Designing a minibinder against an Ead/Ea22-like protein

The target, an Ead/Ea22-like family protein from Enterobacteriaceae: MSNIDKQALREAALEADEALQIMKSDIEVNPGHVDSINAFYSMLSPDTVLALLDELEAKDNRINRLEAIVAVAEQRNALMREWKRALKVPCDLVDNQVPVVIHGMVIRLERLKETEAKLEAAEKRIAEQREIMRQAASDISYAIFNLTGSDLSRLNPGVVETTDPTDTALIAERNLRAAAAGKGEAS

The starting binder, 64 residues long: QIFDFSEILEEALEAIQELQEALMEEIEKEGGPNNEEALEALDILDKAYDRLKEIFEEEEEEED

Here is the predicted structure of the unmutated complex.
């Protein structure tokens, strides 16, 4: 019994109720059988069927409203489970502690937001530092060129030095470029 | 890793100062090119020094 044609049943019940009123006024038949028939039709008369159909429609409407409420509650519970998982809170928490847990979730969400902002700021600062290191390496390279290539001679070999500032600067340039590329781990 | 980063910065700051001294000596040599490019290089190195020093000092403040 997959579907009841409620409108067709309603129409048939209305028509039958009118016919029953006519028959009740004309019945002069066996009293015992009439009493049994009247008792059954009083319970299943067209008027009673119409009332049952109205009650079924009301219950269907209530079911639809309750299903909508349950769907909203399920969405809230799913979000709460996600928050409990992210906040490492036990899933079997009792309802009278829910306001405390919600307050804790709000605090943890604010901390997450602050942490994400700090991470973004740190990433931007690291990128800026890497660019400064890259530029400084290029600036050192430019200055070395001026000592050795733009009519500036290297220091006269007759002046004895065990440490050459060009060698020190080349090492610094290499190390700055490695640090800017994220390879400053090994000395 | 932060330790390696600070050491690299400190060595770069020292290397820049030594390079500036070498440039000043070359500018003073008779017959050397007269200095506009070398003076520019000194100014560029001075700015690089300041910027690297700021990074070095920022790193120390974050050692809390």
């Amino acid at each position: 019994m997959s579907n009841i044609d409620k409108q067709a049943l309603r129409e048939a019940a209305l028509e039958a109720d009118e016919a029953l009123q006519i028959m009740k006024s004309d019945i002069e038949v066996n009293p015992g059988h009439v009493d049994s028939i009247n008792a059954f039709y009083s319970m299943l008369s067209p008027d009673t069927v119409l009332a049952l159909l109205d009650e079924l429609e009301a219950k269907d409407n209530r079911i639809n409203r309750l299903e909508a409420i349950v769907a909203v509650a399920e969405q809230r519970n799913a979000l709460m489970r996600e928050w409990k998982r992210a906040l490492k809170v036990p899933c079997d928490l009792v309802d009278n502690q829910v306001p405390v847990v919600i307050h804790g979730m709000v605090i943890r969400l604010e901390r997450l937001k602050e942490t994400e902002a700090k991470l973004e700021a740190a990433e931007k600062r690291i990128a800026e530092q890497r660019e400064i290191m890259r530029q400084a390496a290029s600036d050192i390279s430019y200055a070395i060129f001026n000592l050795t290539g733009s009519d500036l001679s290297r220091l006269n070999p007759g002046v004895v030095e065990t440490t050459d500032p060009t060698d020190t600067a080349l090492i610094a340039e290499r190390n700055l470029r490695a640090a800017a590329a994220g390879k400053g781990e090994a000395s | 890793q932060i330790f390696d980063f600070s050491e690299i910065l400190e060595e770069a700051l020292e290397a820049i100062q030594e390079l500036q001294e070498a440039l000043m000596e070359e500018i003073e040599k008779e017959g050397g090119p007269n200095n506009e490019e070398a003076l520019e290089a000194l100014d560029i190195l001075d700015k690089a020094y300041d910027r690297l020093k700021e990074i070095f000092e920022e790193e120390e403040e974050e050692e809390d």

The site is largely helical, formed by target residues from Arg125 to Leu147 and from Pro165 to Lys183. It offers a nonpolar strip, including Met133, Ala136, Ile140, Ala143, Leu147 and Leu176, with polar neighbors such as Gln129, Asp139 and Asn146. The binder lays two helices along it. All structures and binding effects described here are computed predictions, not measurements. Each mutant is made from the best design so far and compared with it.

1. Ala38Val, Leu45Phe and Ala48Leu enlarge three side chains on the binder's second helix. Ala38 grazes target Asn146, Leu45 rests against Ile140 and Ala143, and Ala48 sits on Ala136. This mutant is predicted to bind far worse and is dropped. It has no reliable bound arrangement, so new contacts cannot be read, but extra bulk at 45 or 48 may hold the helix away from the target.

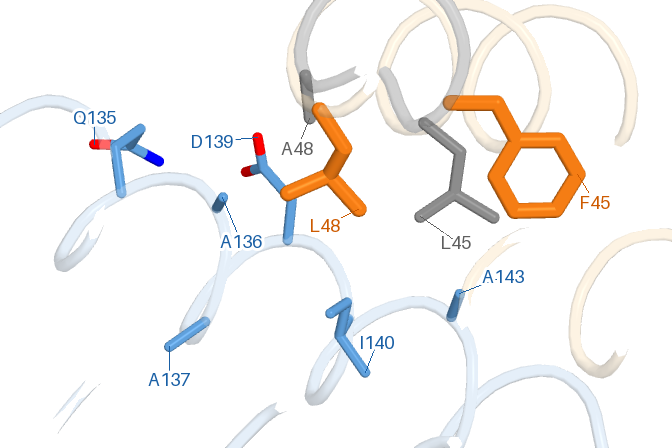
Leu45Phe and Ala48Leu overlaid on the earlier pose near target Ala136, Ile140 and Ala143, with old side chains gray, new ones orange and target residues blue. Dashes in these pictures mark polar contacts in a single prediction; the text goes by what most predictions agree on, which may be fewer bonds.

2. Ala12Gly, Leu23Arg and Leu52Ser change three nonpolar contacts. Ala12 meets target Leu176, Leu23 meets Leu147, and Leu52 spans Met133, Ala136 and Leu176. Predicted binding after these replacements is far weaker, and the starting design stays. No convincing complex forms. Glycine and serine would both cover less of target Leu176, while arginine puts a charge beside a leucine, so any of them could contribute.

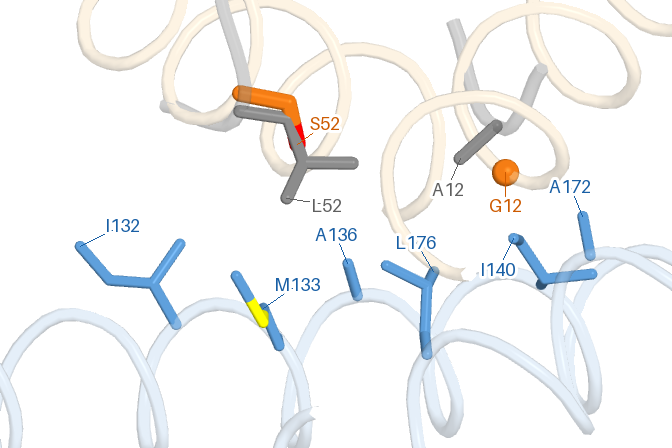
Leu52Ser and Ala12Gly overlaid on the earlier pose, with target Met133, Ala136 and Leu176.

3. Ala12Leu, Ile16Leu and Ala48Val alter residues that touch target Leu176, Ile140 and Ala136, respectively. Modelled binding drops sharply, and the mutant is set aside. Its placement on the target is uncertain. All three side chains remain hydrophobic, which points to shape as the problem: the alanines may occupy spaces too tight for branched residues.

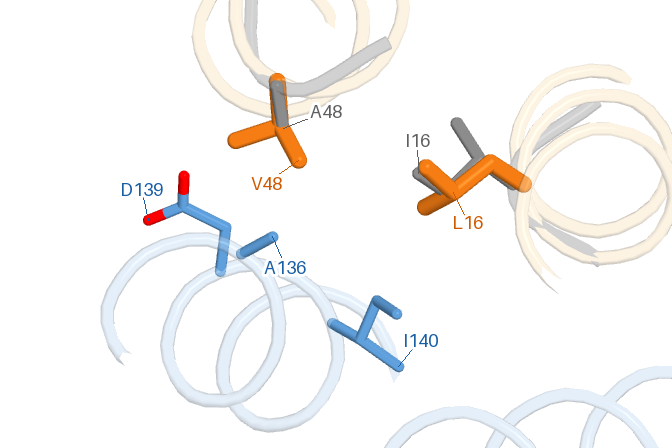
Ala48Val and Ile16Leu overlaid on the earlier pose, with target Ala136, Asp139 and Ile140.

4. Asp4Arg, Ile8Gln and Leu19Val come next. Asp4, in a loop, brushes target Glu185. On the first helix, Ile8 lies against target Asn175, and Leu19 against Ala143, Ile144 and Ala169. The trio seems to hurt predicted binding badly and is not kept. With no trustworthy pose, the cause stays open among a reversed charge, a new polar group and a shorter side chain.

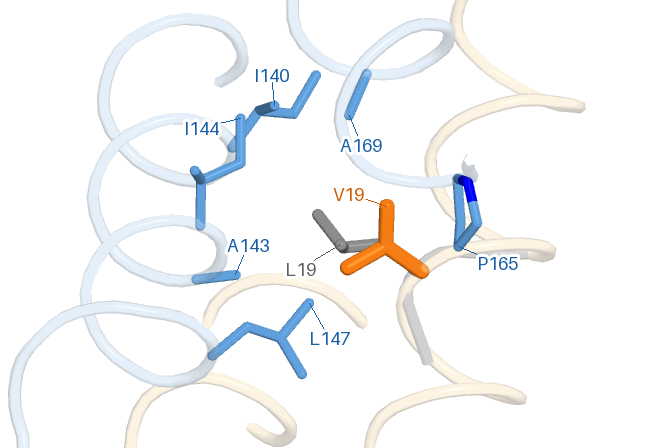
Leu19Val overlaid on the earlier pose, with target Ala143, Ile144 and Ala169.

5. Leu23Tyr, Pro33Tyr and Leu45Val replace a loop proline that has no lasting target contact and two leucines that do: Leu23 with target Leu147, and Leu45 with Ile140 and Ala143. This binder is expected to engage far less tightly than the best design so far, which stays. It finds no dependable position. Valine may underfill the space at 45, though either tyrosine could also disturb the fit or fold.

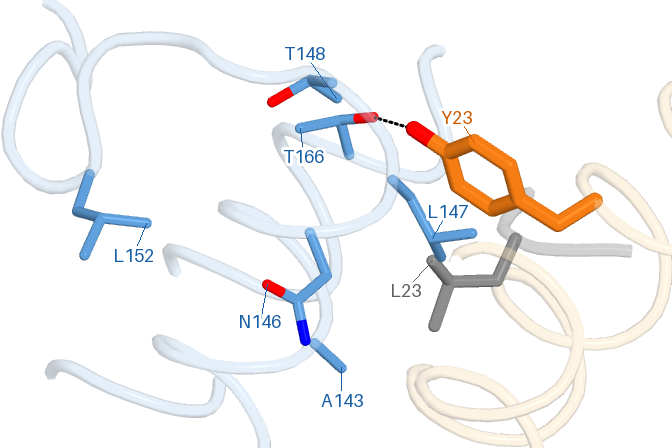
Leu23Tyr with target Ala143, Asn146 and Leu147.

6. Ala22Met and Ala48Ser change one alanine on each helix. Ala22 touches target Leu147 and Pro165, and Ala48 touches Ala136. The predicted interface is better, and both replacements carry forward. Met22 keeps the same partners, while Ser48 holds on to Ala136 and adds packing and a hydrogen bond with target Asp139. Serine plausibly suits this spot by offering the carboxylate a hydroxyl with little added bulk, although methionine's larger nonpolar surface may share the credit.

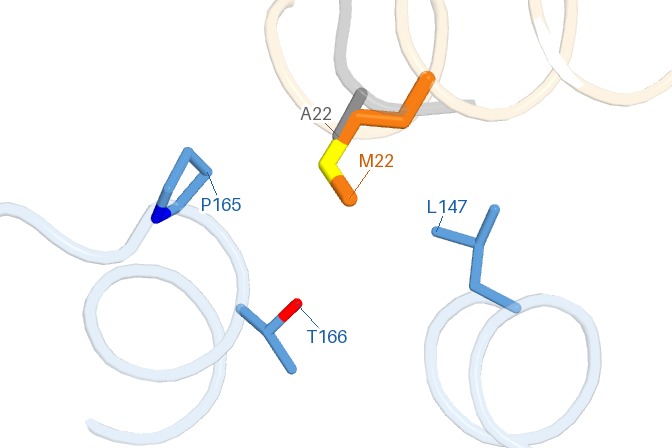
Ala22Met with target Leu147, Pro165 and Thr166.

7. Phe5Ser and Leu23Val shrink two first-helix residues, which lean on target Ala179 and Leu147, respectively. The mutant is predicted to bind worse, so neither replacement is kept. Val23 still reaches Leu147, but Ser5 has no consistent partner. Losing the aromatic ring without compensation is a plausible cost, as is valine's weaker preference for helices.

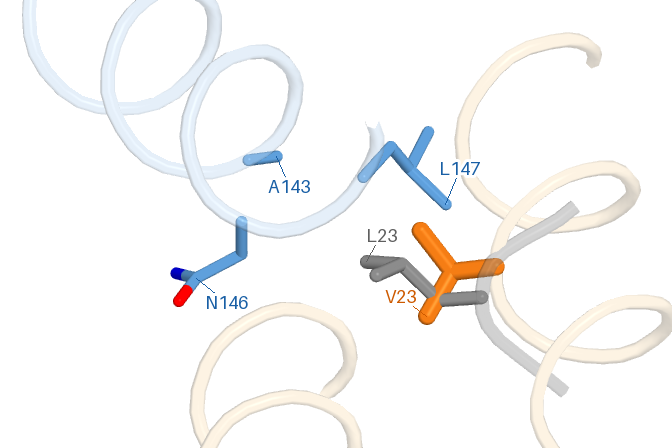
Leu23Val with target Ala143, Asn146 and Leu147.

8. Gln1Arg, Leu45Tyr and Ile55Glu are tried together. Gln1 has no regular partner, Leu45 nestles against target Asp139, Ile140 and Ala143, and Ile55 meets Gln129 and Ile132. Computed binding afterward is much weaker, and the mutant is discarded. No clear binding mode emerges. Tyrosine may be too large for position 45, and glutamate would bring a charge up against the target's nonpolar Ile132.

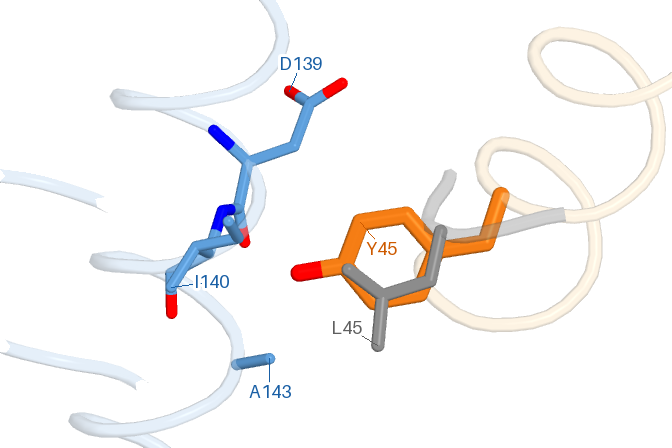
Leu45Tyr overlaid on the earlier pose, with target Asp139, Ile140 and Ala143.

9. Ala12Leu and Leu52Tyr enlarge two residues that share target Leu176, with Leu52 also covering Met133 and Ala136. Predicted binding falls steeply, leaving the best design so far unchanged. There is no credible pose to inspect, but crowding around Leu176 is a reasonable guess. Since mutant 2 shrinks the same pair and also fares poorly, this patch may need a close match in size.

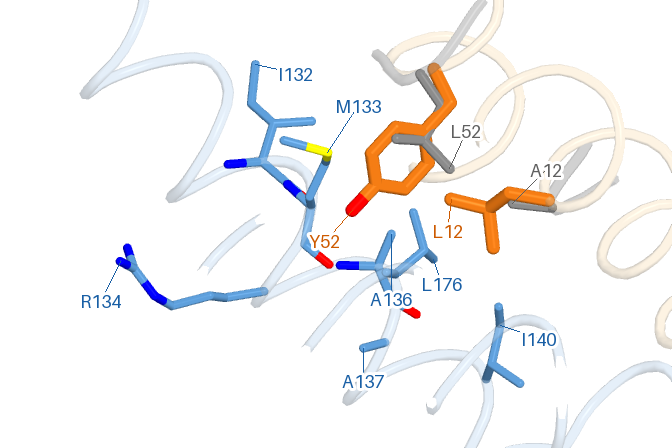
Leu52Tyr and Ala12Leu overlaid on the earlier pose, with target Met133, Ala136 and Leu176.

10. Glu40Asn and Glu62Asp shorten two acidic residues on the second helix. Glu40 hydrogen-bonds to target Tyr142, while Glu62 currently has no stable contact. The pair seems neutral for predicted binding and is not adopted. Asn40 preserves the hydrogen bond, and Asp62 only skims target Arg125. The bond to the tyrosine apparently does not need a charged partner.

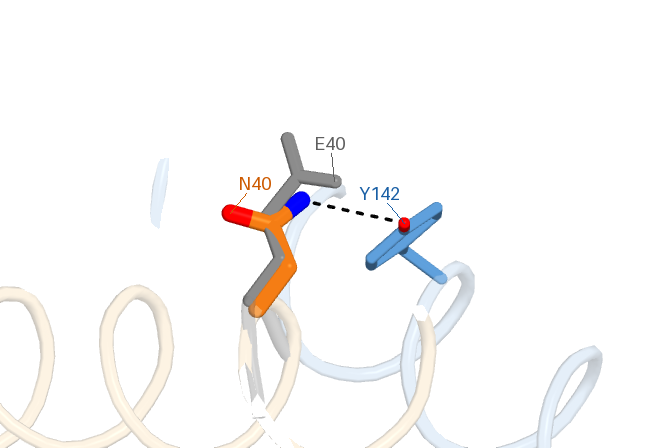
Glu40Asn with target Tyr142.

11. Ala38Tyr, Ala41Thr and Ile55Val all lie on the second helix. Ala38 just reaches target Asn146, Ala41 rests on Tyr142, and Ile55 contacts Gln129 and Ile132. The binder bearing them is predicted to engage more tightly, and it becomes the best design so far. Tyr38 lies against target Asn146 and hydrogen-bonds to its backbone. Thr41 also bonds to Asn146 and touches Ala143, while Val55 adds Met133 to the earlier contacts. The new bonds may outweigh the loss of the one between binder Glu40 and target Tyr142, but no single replacement can be credited.

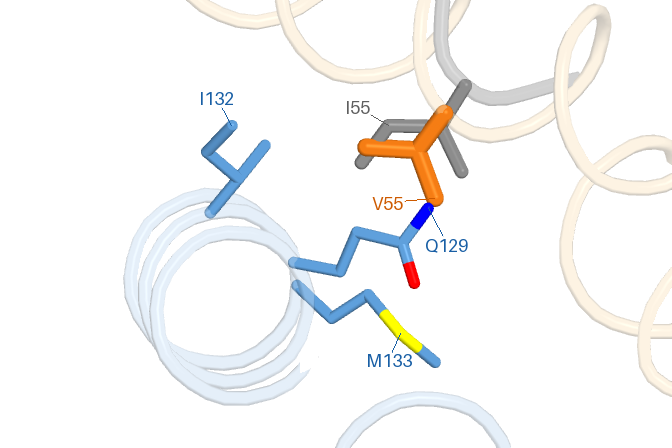
Ile55Val with target Gln129, Ile132 and Met133.

12. Leu9Thr, Glu11Ile and Glu37Leu redistribute the binder's hydrophobic surface. Leu9 presses on target Met133, Glu11 lightly touches Ala172 and Asn175, and Glu37 grazes Asn146. The modelled interface comes out worse, and the mutant is dropped. Leu37 now sits against Asn146, but binder Tyr38 loses its packing there. Thr9 scarcely reaches Met133, and Ile11 finds no lasting partner. The weakened packing probably costs more than the new contacts return.

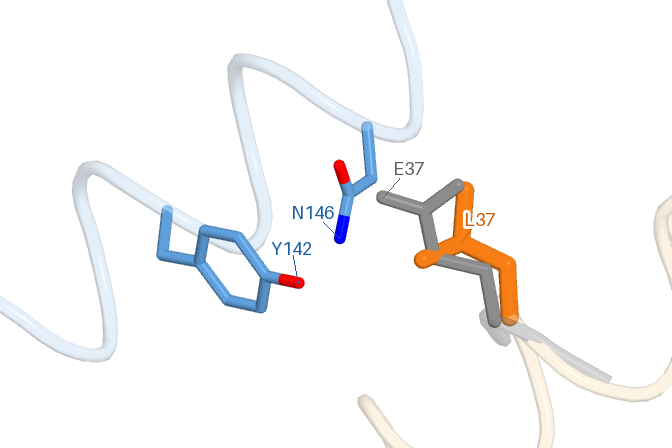
Glu37Leu with target Tyr142 and Asn146.

13. Phe5Thr, Ala15Val and Leu23Met run along the first helix. Phe5 contacts target Ala179 and Lys183, Ala15 contacts Ala169, and Leu23 contacts Leu147. Predicted binding stays about level, so nothing carries forward. Thr5 loses its hold, Met23 keeps Leu147, and Val15 spreads across target Ile140, Thr168, Ala169 and Ala172. Gains in the middle of the helix may offset losses near its start.

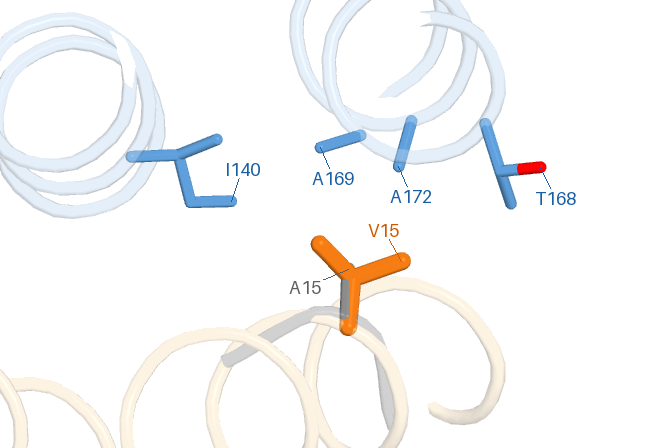
Ala15Val with target Ile140, Thr168, Ala169 and Ala172.

14. Glu11Met and Leu45Arg remove one charge and add another. Glu11 brushes target Ala172 and Asn175, while Leu45 lies against Asp139 and Ala143. This mutant is expected to bind far worse and is set aside. Arginine could in principle pair with Asp139, yet no well-defined complex appears. Its long, charged side chain may not fit between the helices, though the methionine's effect cannot be separated out.

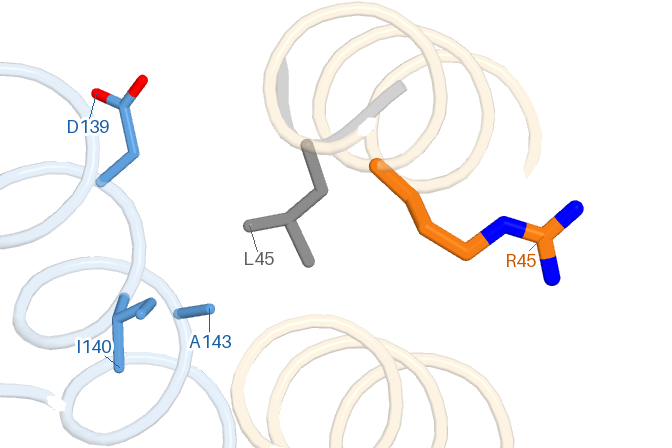
Leu45Arg overlaid on the earlier pose, with target Asp139, Ile140 and Ala143.

15. Phe5Arg, Glu58Asp and Glu59Arg make the binder less negative. Phe5 rests on target Ala179 and Lys183, Glu58 forms a salt bridge with Arg125 and a hydrogen bond with Gln129, and Glu59 pairs with Lys183. Computed binding after the replacements is weaker, and none is kept. Arg5 pairs with target Glu185 but sits near the like-charged Arg130. Asp58 hardly reaches Gln129, and Arg59 hydrogen-bonds to it. Repulsion and the loss of the original contacts likely outweigh the new salt bridges here and elsewhere.

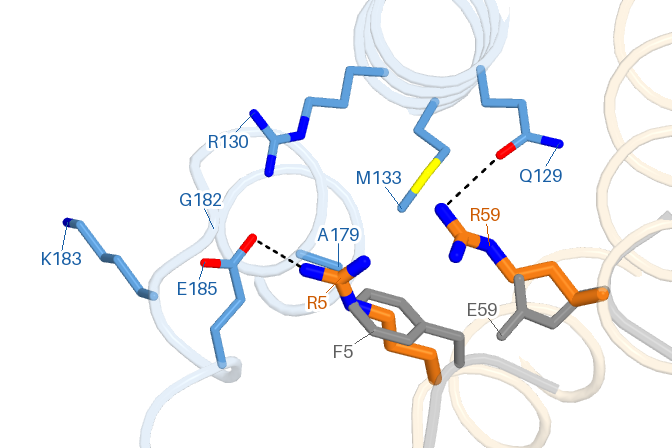
Phe5Arg and Glu59Arg with target Gln129, Arg130, Lys183 and Glu185.

16. Phe3Ile and Leu19Val trim two hydrophobic residues. Phe3, in a loop, covers target Ala178 and Ala179, and Leu19 touches Ile140, Ala143, Ile144 and Ala169. Modelled binding holds roughly steady, and the best design so far stays. Ile3 only grazes Ala179 and Val19 retains just Ile144, although binder Glu37 gains a hydrogen bond to target Asn146. The contacts do not readily explain so little change. The result hints that mutant 4 suffers mainly from its other replacements, though the surrounding sequence differs.

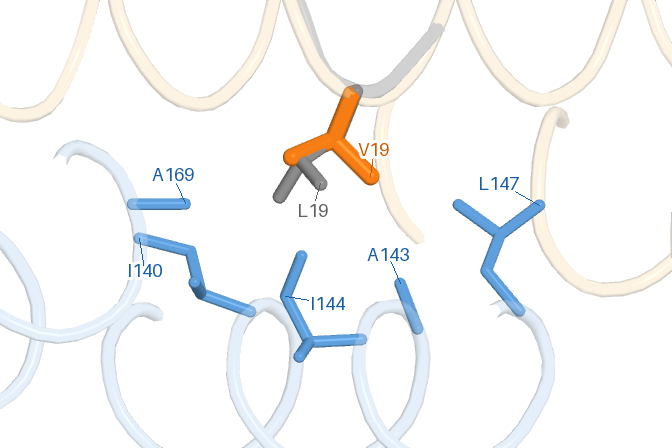
Leu19Val with target Ile140, Ala143, Ile144 and Ala169.

The best design overall is mutant 11: QIFDFSEILEEALEAIQELQEMLMEEIEKEGGPNNEEYLETLDILDKSYDRLKEVFEEEEEEED

It carries Ala22Met, Ala38Tyr, Ala41Thr, Ala48Ser and Ile55Val. Its interface is modelled with confidence, and it is predicted to bind far better than the starting design.

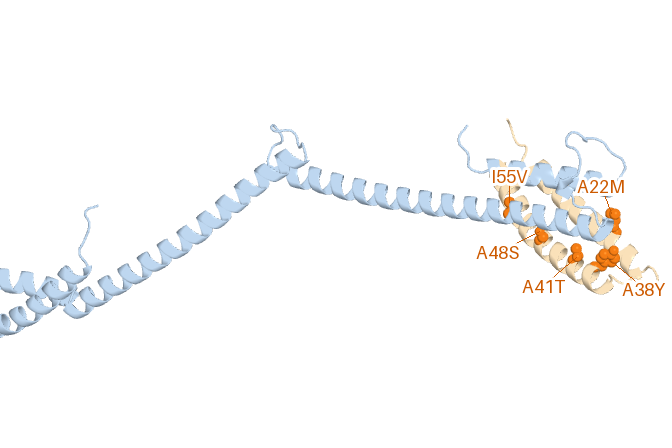
The final complex, with the target pale blue, the binder pale orange and side chains that differ from the start as orange spheres.

For this target, the predictions favor a closely fitted nonpolar center. Binder Ala12 and Leu52 meet at target Leu176, Leu9 and Leu52 cover Met133, Ile16 meets Ile140, and Leu45 sits on Ala143. Alanine at 12 and leucine at 45 and 52 look safest, since every mutant that changes them fares far worse, though always with other replacements present. Binder Ile8, Met22, Leu23 and Val55 extend the nonpolar face, while positions 15 and 19 can accept valine in the combinations tried.

Around that center, the predictions favor hydrogen-bonding side chains: a small serine at 48 for target Asp139, and tyrosine at 38 with threonine at 41 for target Asn146. Glutamates at 58 and 59 complement the target's Arg125 and Lys183. The changes to avoid appear to be extra bulk at 12, 45 or 52, branched side chains at 48, charged or polar residues in place of the central leucines, and shortening or reversing the charged side chains that already reach their partners.